Designing a binder against Putative pre-16S rRNA nuclease: step-by-step questions and answers

Target, Putative pre-16S rRNA nuclease (bacterial): MTLLTFENFSHFPFEKGGRFLGCDVGEKTIGLALSDTNRQISTPFQVIQRTQWKRDSEILLKTIIEYRIVGVVVGLPLNMNGSEGPRCQSTRQFVANLLSLHDLPVCLWDERLSTIAVTRTLLEADLSRTKRGKVIDKVAASYILQGFLDAFGRIQQSV
Binder, starting sequence: QEEEEAEEEARMWRANIRILARLAALQVALNAGDDERAIKTLREIIALIEEIIREFPGNTRYVQWLRAILKALREPLEELEEELEEEEAAQ

Co-folded model of the target and the binder:
């Protein structure tokens, strides 16, 4: 199966031109961000309103195919003290489902390594389900993915 | 060199916190259904990001990413402005 540590993900032989998908898994939404084809810059992309995994997974599969996704980065919302809460358990279940859906490298990214962790409680707890609230979810996903891409890029340059 | 990268990273970290704090304020306005406050806050966030871009003239990657964030914010601002005009016309 393809759940990888950051180190193993960073050395995986990804196809040229493939993008990374960033996921911010909330209770009621999944925020999505896309990398560019050079895997340097993240862009806020879309929000999935979570209903049933069957429906949610169809959207994810369509995205994976259409945008040539070669790896998935999923934010792991650890408490600032490093403990896991219910959000981490929910996130890990999402990853297990995702791994069953498509055989891609997946990396859990510690959200404490991103600025999103500082404001996570306010952004997540009060998240609006309106159309306009979706911008916050996908911007948050872009923050998570960008933090990952910055760290990923440093590993690629350290050789 | 390593110290210069660490200083730049700290500057970016602080800039990102400023943006995120205002995004939290935007979330509050959107949850309350307060379109006028949401529009004002979105405009403030866009202006803040444009100011931050000028603070990092040599950091091409960060600027490119911030411009991607700006693009994502401008669409909902336009939508909210249109909806507010419709509400005022209906009065």
């Amino acid at each position: 199966m393809t759940l990888l540590t950051f180190e193993n993900f960073s050395h995986f032989p990804f196809e040229k031109g493939g993008r990374f998908l960033g996921c911010d898994v909330g209770e009621k939404t999944i925020g999505l961000a896309l990398s560019d084809t050079n895997r340097q810059i993240s862009t806020p992309f879309q929000v999935i309103q979570r209903t049933q995994w069957k429906r949610d997974s169809e959207i994810l599969l369509k995205t994976i195919i259409e945008y040539r996704i070669v790896g998935v980065v999923v934010g792991l919302p650890l408490n600032m003290n490093g403990s896991e809460g219910p959000r981490c358990q929910s996130t890990r279940q999402f990853v297990a489902n995702l791994l069953s859906l498509h055989d891609l490298p997946v990396c859990l990214w510690d959200e404490r390594l991103s600025t999103i962790a500082v404001t996570r409680t306010l952004l997540e707890a009060d998240l609006s389900r309106t159309k306009r609230g979706k911008v916050i979810d996908k911007v948050a996903a872009s923050y998570i993915l960008q933090g990952f891409l910055d760290a990923f890029g440093r590993i690629q340059q350290s050789v | 060199q390593e110290e210069e990268e660490a200083e730049e990273e700290a500057r970016m970290w602080r800039a990102n916190i400023r943006i995120l704090a205002r995004l939290a304020a935007l979330q509050v306005a959107l949850n309350a259904g307060d379109d006028e406050r949401a529009i004002k806050t979105l405009r403030e966030i866009i202006a803040l990001i444009e100011e931050i871009i000028r603070e990092f003239p040599g950091n091409t990657r960060y600027v490119q990413w911030l411009r991607a964030i700006l693009k994502a914010l401008r669409e909902p601002l336009e939508e909210l402005e249109e909806e507010l005009e419709e509400e005022e016309a209906a009065q």

Every structure here, and every gain or loss in binding, comes from computation; none has been measured in the laboratory.

1. The parent sequence is at first the starting design. What happens when its first helix takes N16V/I19L/L20E/L30M together? In the binder, N16 packs against the target's T115 and Y143, and I19 only grazes Y143. L20 is more deeply involved, resting on T115, I116, T119 and Y143, while L30 lies against R132.
Result: The combination is predicted to be strongly damaging, so the parent sequence stays as it is. V16 keeps Y143 but loses T115, and L19 still only grazes Y143. E20 gains hydrogen bonds to S114 and to the backbone of T115 and I116, yet it no longer reaches T119. M30 touches I136 as well as R132. The whole binder shifts, and E9 loses its salt bridge with the target's R154. A likely contributor is the charge that E20 brings to a partly greasy surface, but the four replacements cannot be separated.

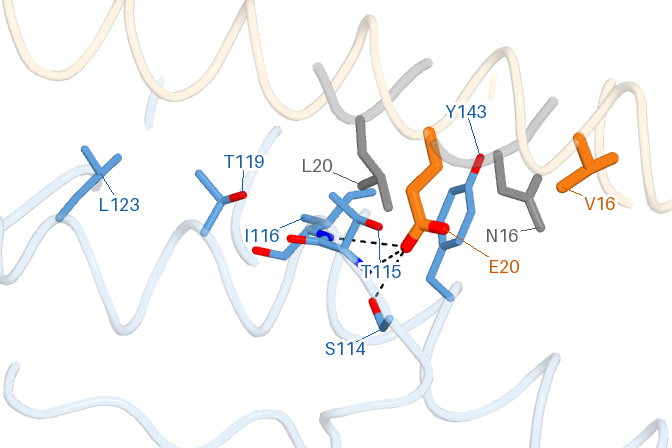
Close-up of L20E and N16V, with the old side chains in gray, the new ones in orange and the target's S114, T115, I116, T119, L123 and Y143 in blue. Here and below, any dashes link polar atoms that lie close in one sampled model; the description keeps to bonds found in a majority of the models.

2. What does N31I do near the end of the first helix? In the parent sequence, the binder's N31 makes only slight contact with the target's D126.
Result: This single replacement is strongly disfavored by the calculation, and the parent sequence is unchanged. I31 still makes only slight contact, with D126 and L127. Nearby, the binder's L26 trades I136 for V135, L30 also reaches V135, and Q27 gains a hydrogen bond to the backbone of G133. One plausible reason is that isoleucine puts a greasy side chain beside an acidic residue and cannot hydrogen-bond as asparagine can. The small change in contacts does not account for so large a loss.

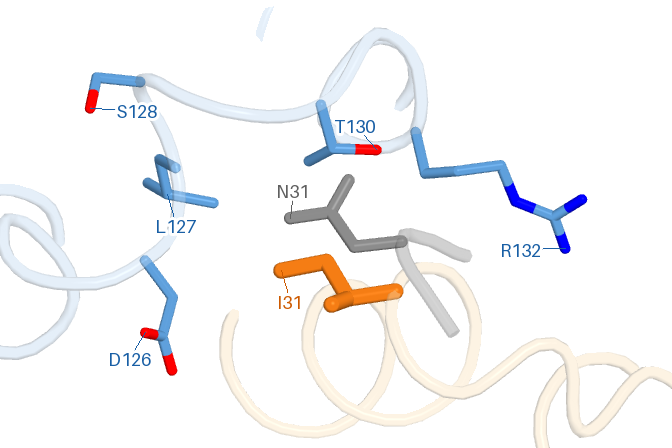
Close-up of N31I, with the target's D126, L127, S128, T130 and R132.

3. What does Q27R change in the middle of the interface? The binder's Q27, on the first helix, hydrogen-bonds to the backbone of the target's L123 and packs against L123, L127 and I136.
Result: The replacement is predicted to be clearly advantageous, and Q27R is carried forward into the parent sequence. R27 keeps the hydrogen bond to the backbone of L123 and the contact with I136, and adds a salt bridge with D137. It also sits near R129, which carries the same charge. The probable gain is the pairing of a positive side chain with an acidic one, which seems to outweigh the nearby like charge. Elsewhere, the binder's W13 now also packs against V118.

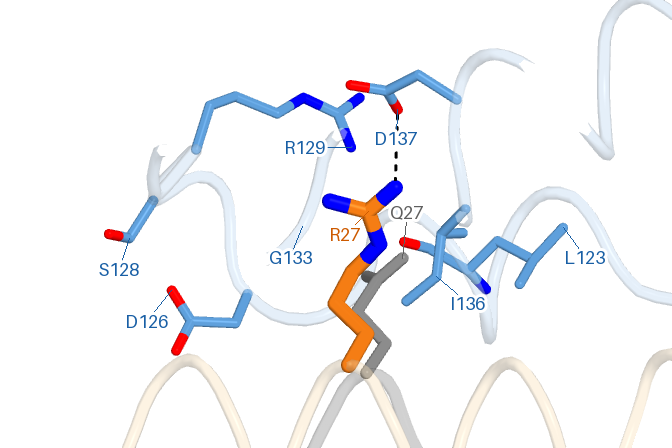
Close-up of Q27R, with the target's L123, D126, S128, R129, G133, I136 and D137.

4. Does the length of the acidic side chain matter in E83D? The binder's E83, on the third helix, forms a salt bridge with the target's R132.
Result: The replacement is predicted to be tolerated, with no real change either way, and the parent sequence keeps E83. D83 still forms the salt bridge with R132. Aspartate has the same charge and is only slightly shorter, which probably explains the neutral outcome.

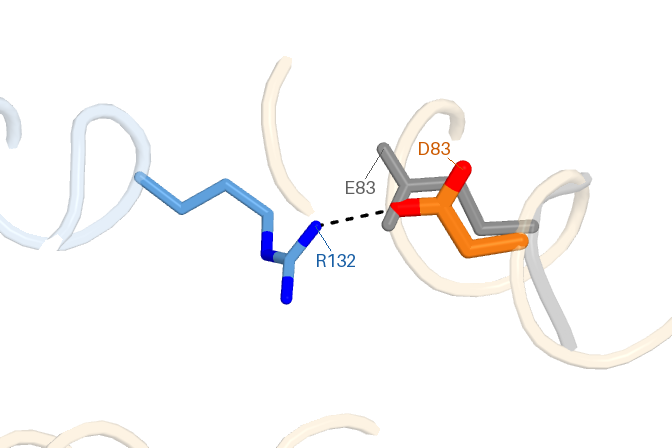
Close-up of E83D, with the target's R132.

5. What follows from E9D/I17H/A24M/N31Y, four replacements along the first helix? In the parent sequence, the binder's E9 forms a salt bridge with the target's R154, I17 packs against T115 and V118, and A24 against L122. N31 hydrogen-bonds to the backbone of S128 and packs against it.
Result: Together they are predicted to be strongly damaging, and none is kept. D9 no longer holds R154. H17 keeps its two neighbors, and M24 spreads over T119, L122 and L123. Y31 gives up S128 and leans on L127 instead. The binder's D35 also loses its salt bridge with R132. The loss of polar and charged pairings may contribute, but the combination does not show which replacement is responsible.

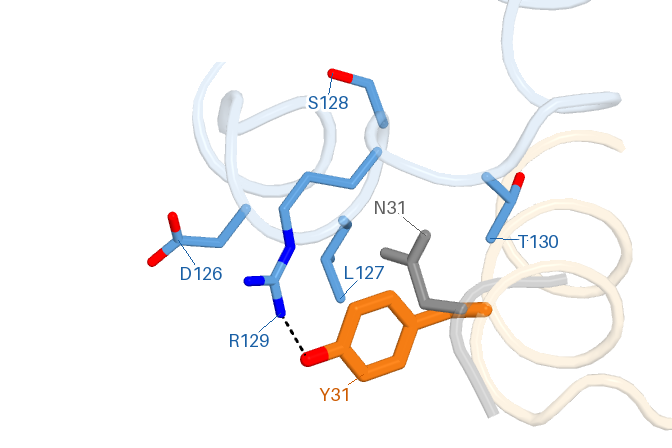
Close-up of N31Y, with the target's D126, L127, S128, R129 and T130.

6. What does W13P do to the early part of the first helix? The binder's W13 lies across the target's S114, T115 and V118.
Result: The replacement is predicted to be damaging, by a plain margin, and the parent sequence retains W13. P13 makes no lasting contact with the target. The likely reason is lost size: the broad aromatic ring that covered three target residues is gone, and proline is too small to replace it.

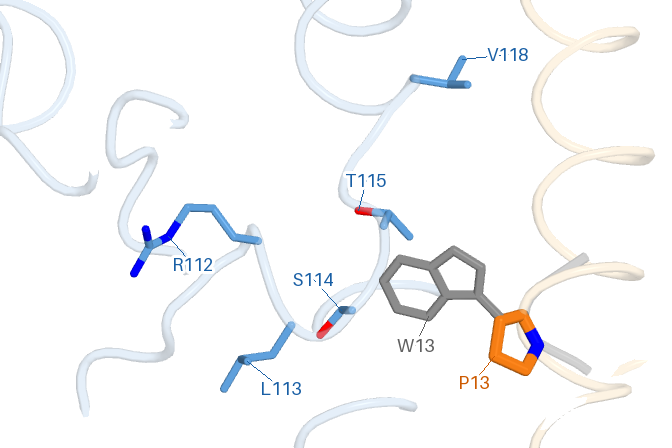
Close-up of W13P, with the target's R112, L113, S114, T115 and V118.

7. Can an acidic residue stand in for a greasy one in I17E? The binder's I17, on the first helix, packs against the target's T115 and V118.
Result: It can, according to the prediction: the replacement is tolerated, with binding expected to be about the same, and the parent sequence keeps I17. E17 only skims T115 and V118, and W13 loses V118. In partial exchange, the binder's R27 packs against L127 and R61 against Q40. The inference is that the greasy contact made by I17 contributes little to predicted binding.

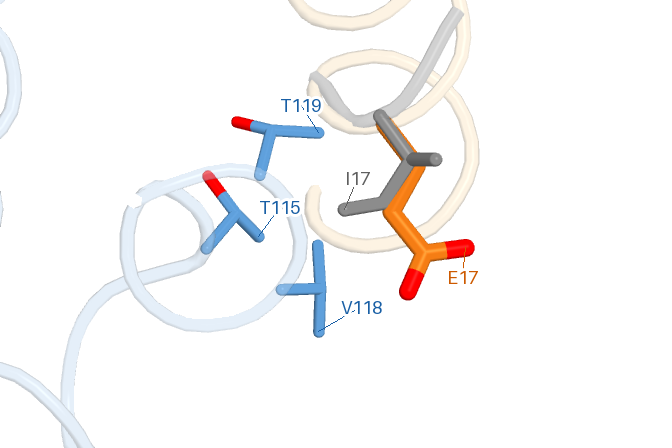
Close-up of I17E, with the target's T115, V118 and T119.

8. How does the interface respond to E9S/R27I/L30W/D35E? Three of these binder residues are charged in the parent sequence: E9 pairs with the target's R154, R27 with D137, and D35, on the second helix, with R132. R27 also hydrogen-bonds to the backbone of L123 and packs against I136, while L30 packs against R132.
Result: The set is strongly disfavored by the calculation, and the parent sequence stands. S9 and E35 make no lasting contact. I27 packs against L122 and I136 but has lost its polar partners, and W30 covers R132, V135 and I136. Three salt bridges vanish at once, and that is a reasonable suspect. The added greasy contact from W30 does not make up for whatever is lost, though no single replacement can be blamed.

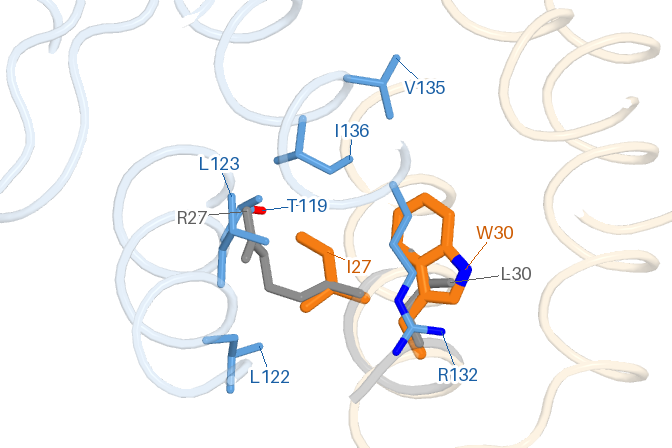
Close-up of R27I and L30W, with the old binder laid onto the new pose and the target's T119, L122, L123, R132, V135 and I136.

9. What does a small polar group add in A68S? The binder's A68, on the third helix, makes slight contact with the target's S42, T43 and P44.
Result: Binding is predicted to be essentially unchanged, so the replacement is tolerated but not adopted. S68 hydrogen-bonds to the backbone of S42 and packs against T43. The added hydroxyl finds a partner, but the benefit may be offset by the cost of removing it from water.

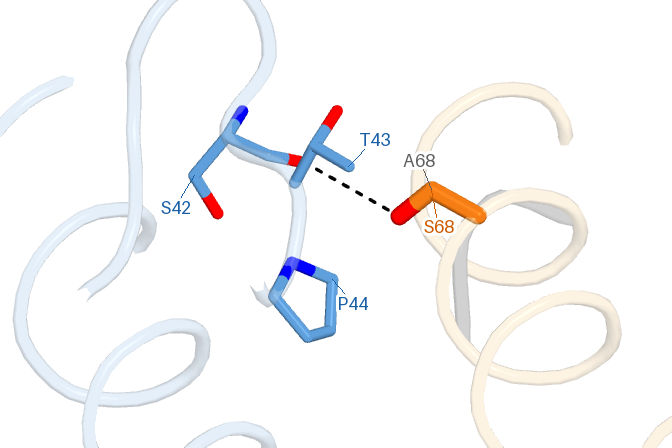
Close-up of A68S, with the target's S42, T43 and P44.

10. What if the charge is reversed, as in E9R? The binder's E9, near the start of the first helix, forms a salt bridge with the target's R154.
Result: The calculation finds no meaningful difference, and the parent sequence keeps E9. R9 makes no lasting contact, as expected when its charge matches that of R154. The salt bridge therefore seems to add little to predicted binding, and its loss alone is unlikely to explain the poor showing of steps 5 and 8.

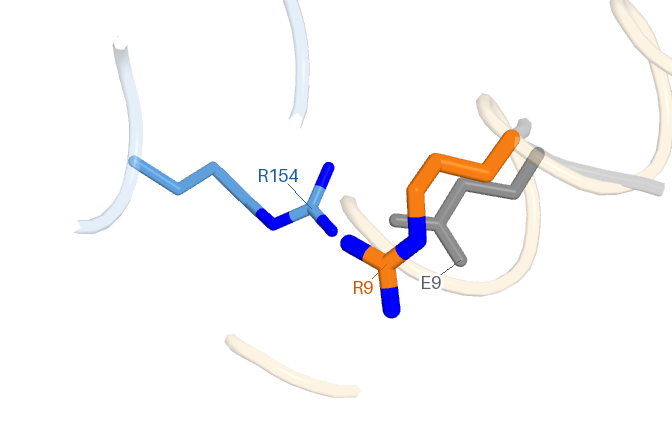
Close-up of E9R, with the target's R154.

11. What becomes of the complex with N16M/R27Y/L30T/E83A? In the parent sequence, the binder's N16 packs against the target's T115 and Y143, and L30 against R132. R27 pairs with D137, hydrogen-bonds to the backbone of L123 and packs against I136, while E83 pairs with R132.
Result: The group is predicted to be strongly damaging, and the parent sequence is untouched. The modelled complex is too uncertain for any new contacts to be read from it. Removing the charges of both R27 and E83 may weaken the interface, but which replacement matters most remains open.

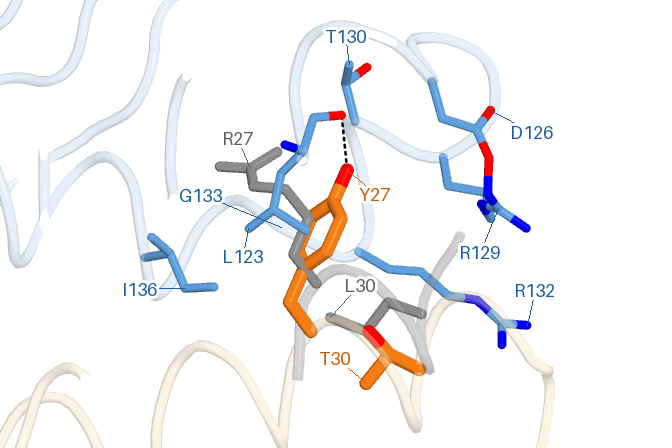
Close-up of R27Y and L30T, with the target's L123, D126, R129, T130, R132, G133 and I136.

12. Does K71R matter at a position facing away from the target? The binder's K71, on the third helix, has no lasting contact with it.
Result: The replacement is tolerated, with a predicted outcome level with the parent sequence, which keeps K71. R71 makes no lasting contact either. Small differences appear elsewhere, as W13 reaches L113 and L23 reaches V139. Keeping the same charge at a position away from the interface would be expected to change little.

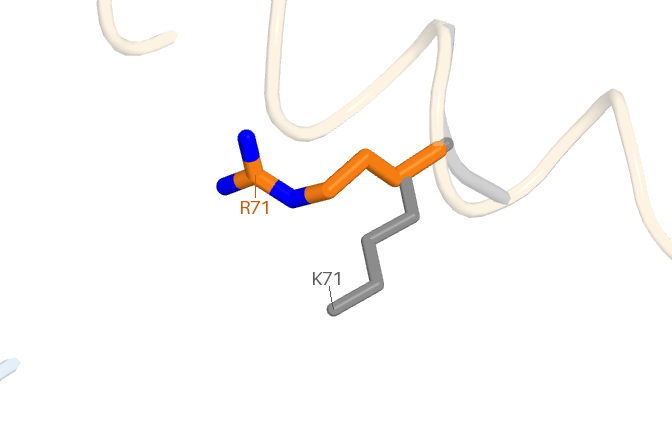
Close-up of K71R, where no target residue is close enough to be drawn.

13. Does a much larger side chain find a use in I19W? The binder's I19, on the first helix, only brushes the target's Y143.
Result: Predicted binding stays about where it was, and I19 remains in the parent sequence. W19 packs against V139, and N31 and R27 pick up contacts with R129 and L127 respectively. Against that, N16 loses T115, and L20 loses T115 and I116. The bulky ring probably gains one contact at the expense of its neighbors.

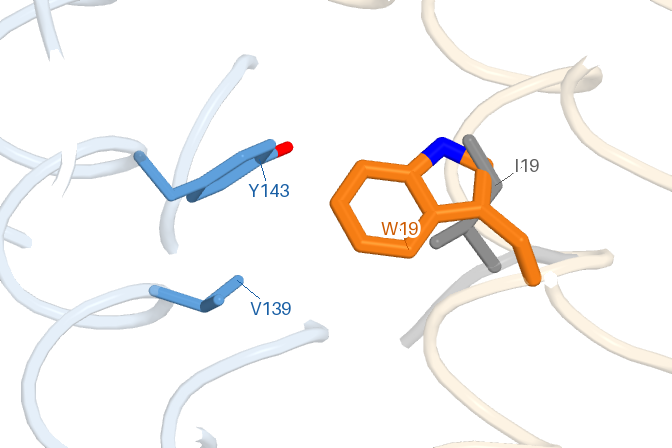
Close-up of I19W, with the target's V139 and Y143.

14. What do Q64R/W65F/I69V/P76Y do together along the third helix? In the parent sequence, the binder's Q64 packs against the target's I41. W65 hydrogen-bonds to S42 and S142 and packs against S42, Y143 and Q146. I69 touches P44 and V139, and P76 touches V135.
Result: The combination is predicted to be clearly advantageous, and all four replacements are carried forward. R64 forms a salt bridge with D36 while keeping I41. F65 gives up S42 and the hydrogen bonds but packs against S142, Y143 and Q146. V69 keeps V139 and loses P44. Y76 packs against R132 and V135 and hydrogen-bonds to the backbone of R132. Elsewhere, N16 gains a hydrogen bond to Y143, and L80 loses R132. The new polar contacts of R64 and Y76 may help, but the credit belongs to the group until the replacements are tested apart.

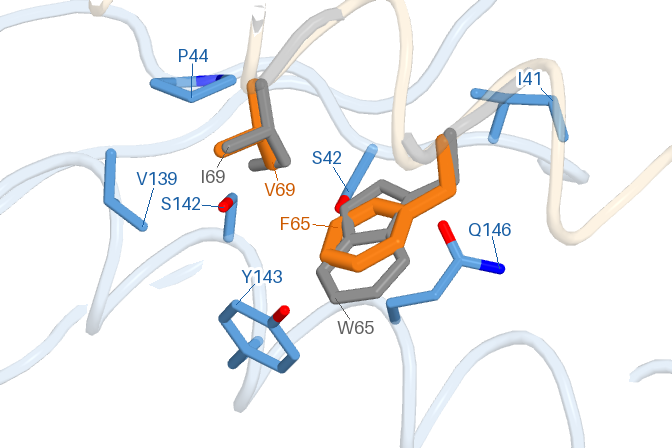
Close-up of W65F and I69V, with the target's I41, S42, P44, V139, S142, Y143 and Q146.

15. Does E83D behave the same way in the updated parent sequence? The binder's E83 still forms a salt bridge with the target's R132.
Result: Again the replacement is predicted to be tolerated, and E83 is kept. This time D83 makes no lasting contact, perhaps because its side chain is shorter. Since the predicted outcome barely moves, this salt bridge appears to be dispensable on its own.

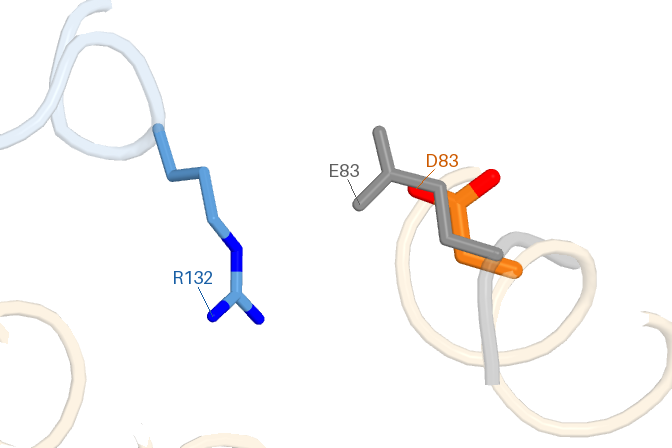
Close-up of E83D in the updated parent sequence, with the target's R132.

16. What do D35Q/R61M/L73Y/E83Q do across the second and third helices? The binder's D35 and E83 both form salt bridges with the target's R132. R61 pairs with D150, hydrogen-bonds to the backbone of Q40 and packs against Q40 and I41. L73 packs against V135.
Result: The set is strongly disfavored by the calculation, and the parent sequence is retained. The model gives no dependable placement, so the new contacts are unknown. Three charged side chains become neutral, which removes every salt bridge they made. That is a likely cause, although L73Y cannot be excluded.

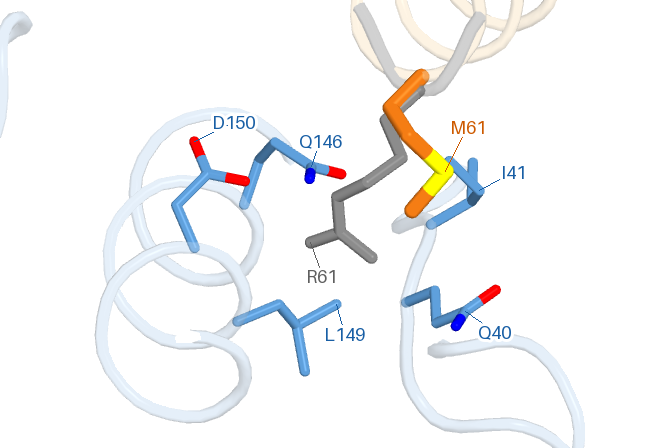
Close-up of R61M, with the target's Q40, I41, Q146, L149 and D150.

17. How much does R64 contribute by itself, as tested by R64G? The binder's R64 forms a salt bridge with the target's D36 and packs against I41.
Result: Very little, by this prediction: the replacement is tolerated, and the parent sequence keeps R64. G64 barely meets I41, and the neighboring R61 loses its hydrogen bond to the backbone of Q40 and its packing on I41. Glycine has no side chain to offer, so the salt bridge with D36 is probably not what made step 14 advantageous.

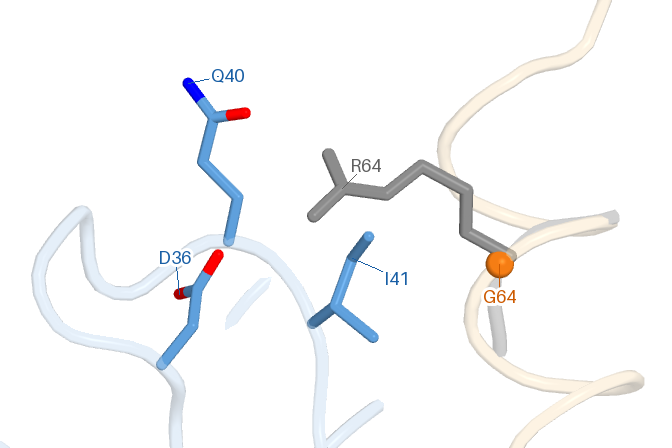
Close-up of R64G, with the target's D36, Q40 and I41.

18. Does L42T, on the second helix, have any influence? The binder's L42 makes no lasting contact with the target.
Result: The replacement is predicted to be neutral, and the parent sequence keeps L42. T42 makes no lasting contact either. Farther away, the binder's E87 gains a salt bridge with R132, while N31 no longer packs against D126. A position this far from the target would be expected to have little direct effect.

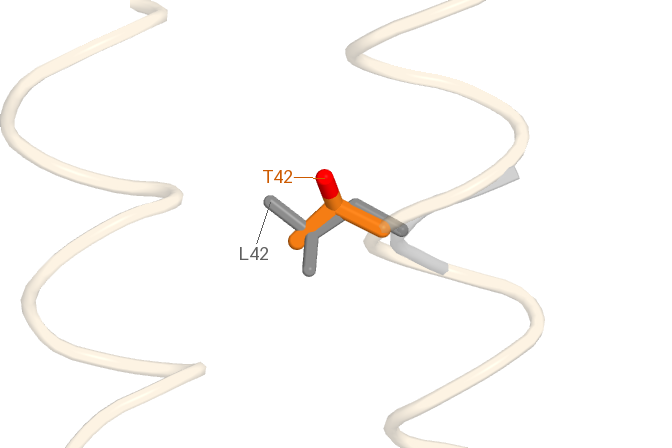
Close-up of L42T, where no target residue is close enough to be drawn.

The best design overall is the parent sequence set at step 14, which differs from the start by Q27R/Q64R/W65F/I69V/P76Y. It is predicted to be clearly better than the starting design.

Binder, final sequence: QEEEEAEEEARMWRANIRILARLAALRVALNAGDDERAIKTLREIIALIEEIIREFPGNTRYVRFLRAVLKALREYLEELEEELEEEEAAQ

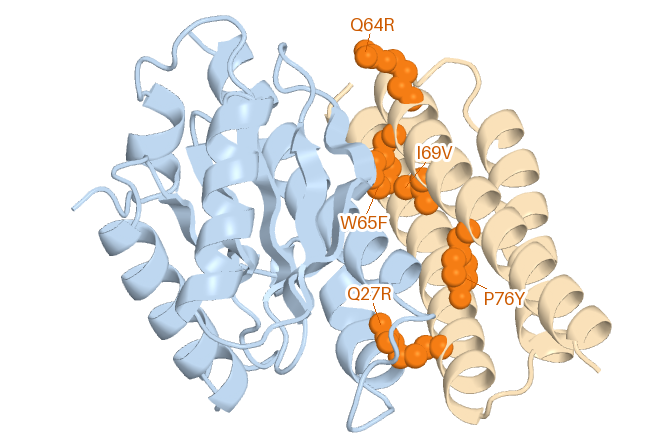
The whole final complex, with the target in pale blue, the binder in pale orange and the side chains that differ from the start shown as orange spheres.

What does this target want from a binder? The predictions favor a first helix that combines broad packing with well-placed polar groups. Position 13 calls for a large aromatic side chain over S114, T115 and V118, since proline there is plainly damaging. Position 27 favors arginine, which can pair with D137 and hydrogen-bond to the backbone of L123; isoleucine and tyrosine appear there only in failing combinations. At position 31, asparagine is the safer choice near D126 and S128. Isoleucine fails there by itself, and tyrosine fails in company.

Along the third helix, the predictions favor phenylalanine at 65, valine at 69 and tyrosine at 76 as a set, without showing which of them matters most. Arginine at 61, facing D150 and Q40, looks worth keeping, as does a greasy residue at 20, but both were changed only alongside other residues.

Some contacts look better than they prove. The salt bridges from E9 to R154, E83 to R132 and R64 to D36 can each be lost alone at little predicted cost, and position 17 accepts even glutamate. What the predictions advise against is removing several charged partners at once, placing a greasy side chain at 31, or counting a new contact as a gain before checking what its neighbors lose.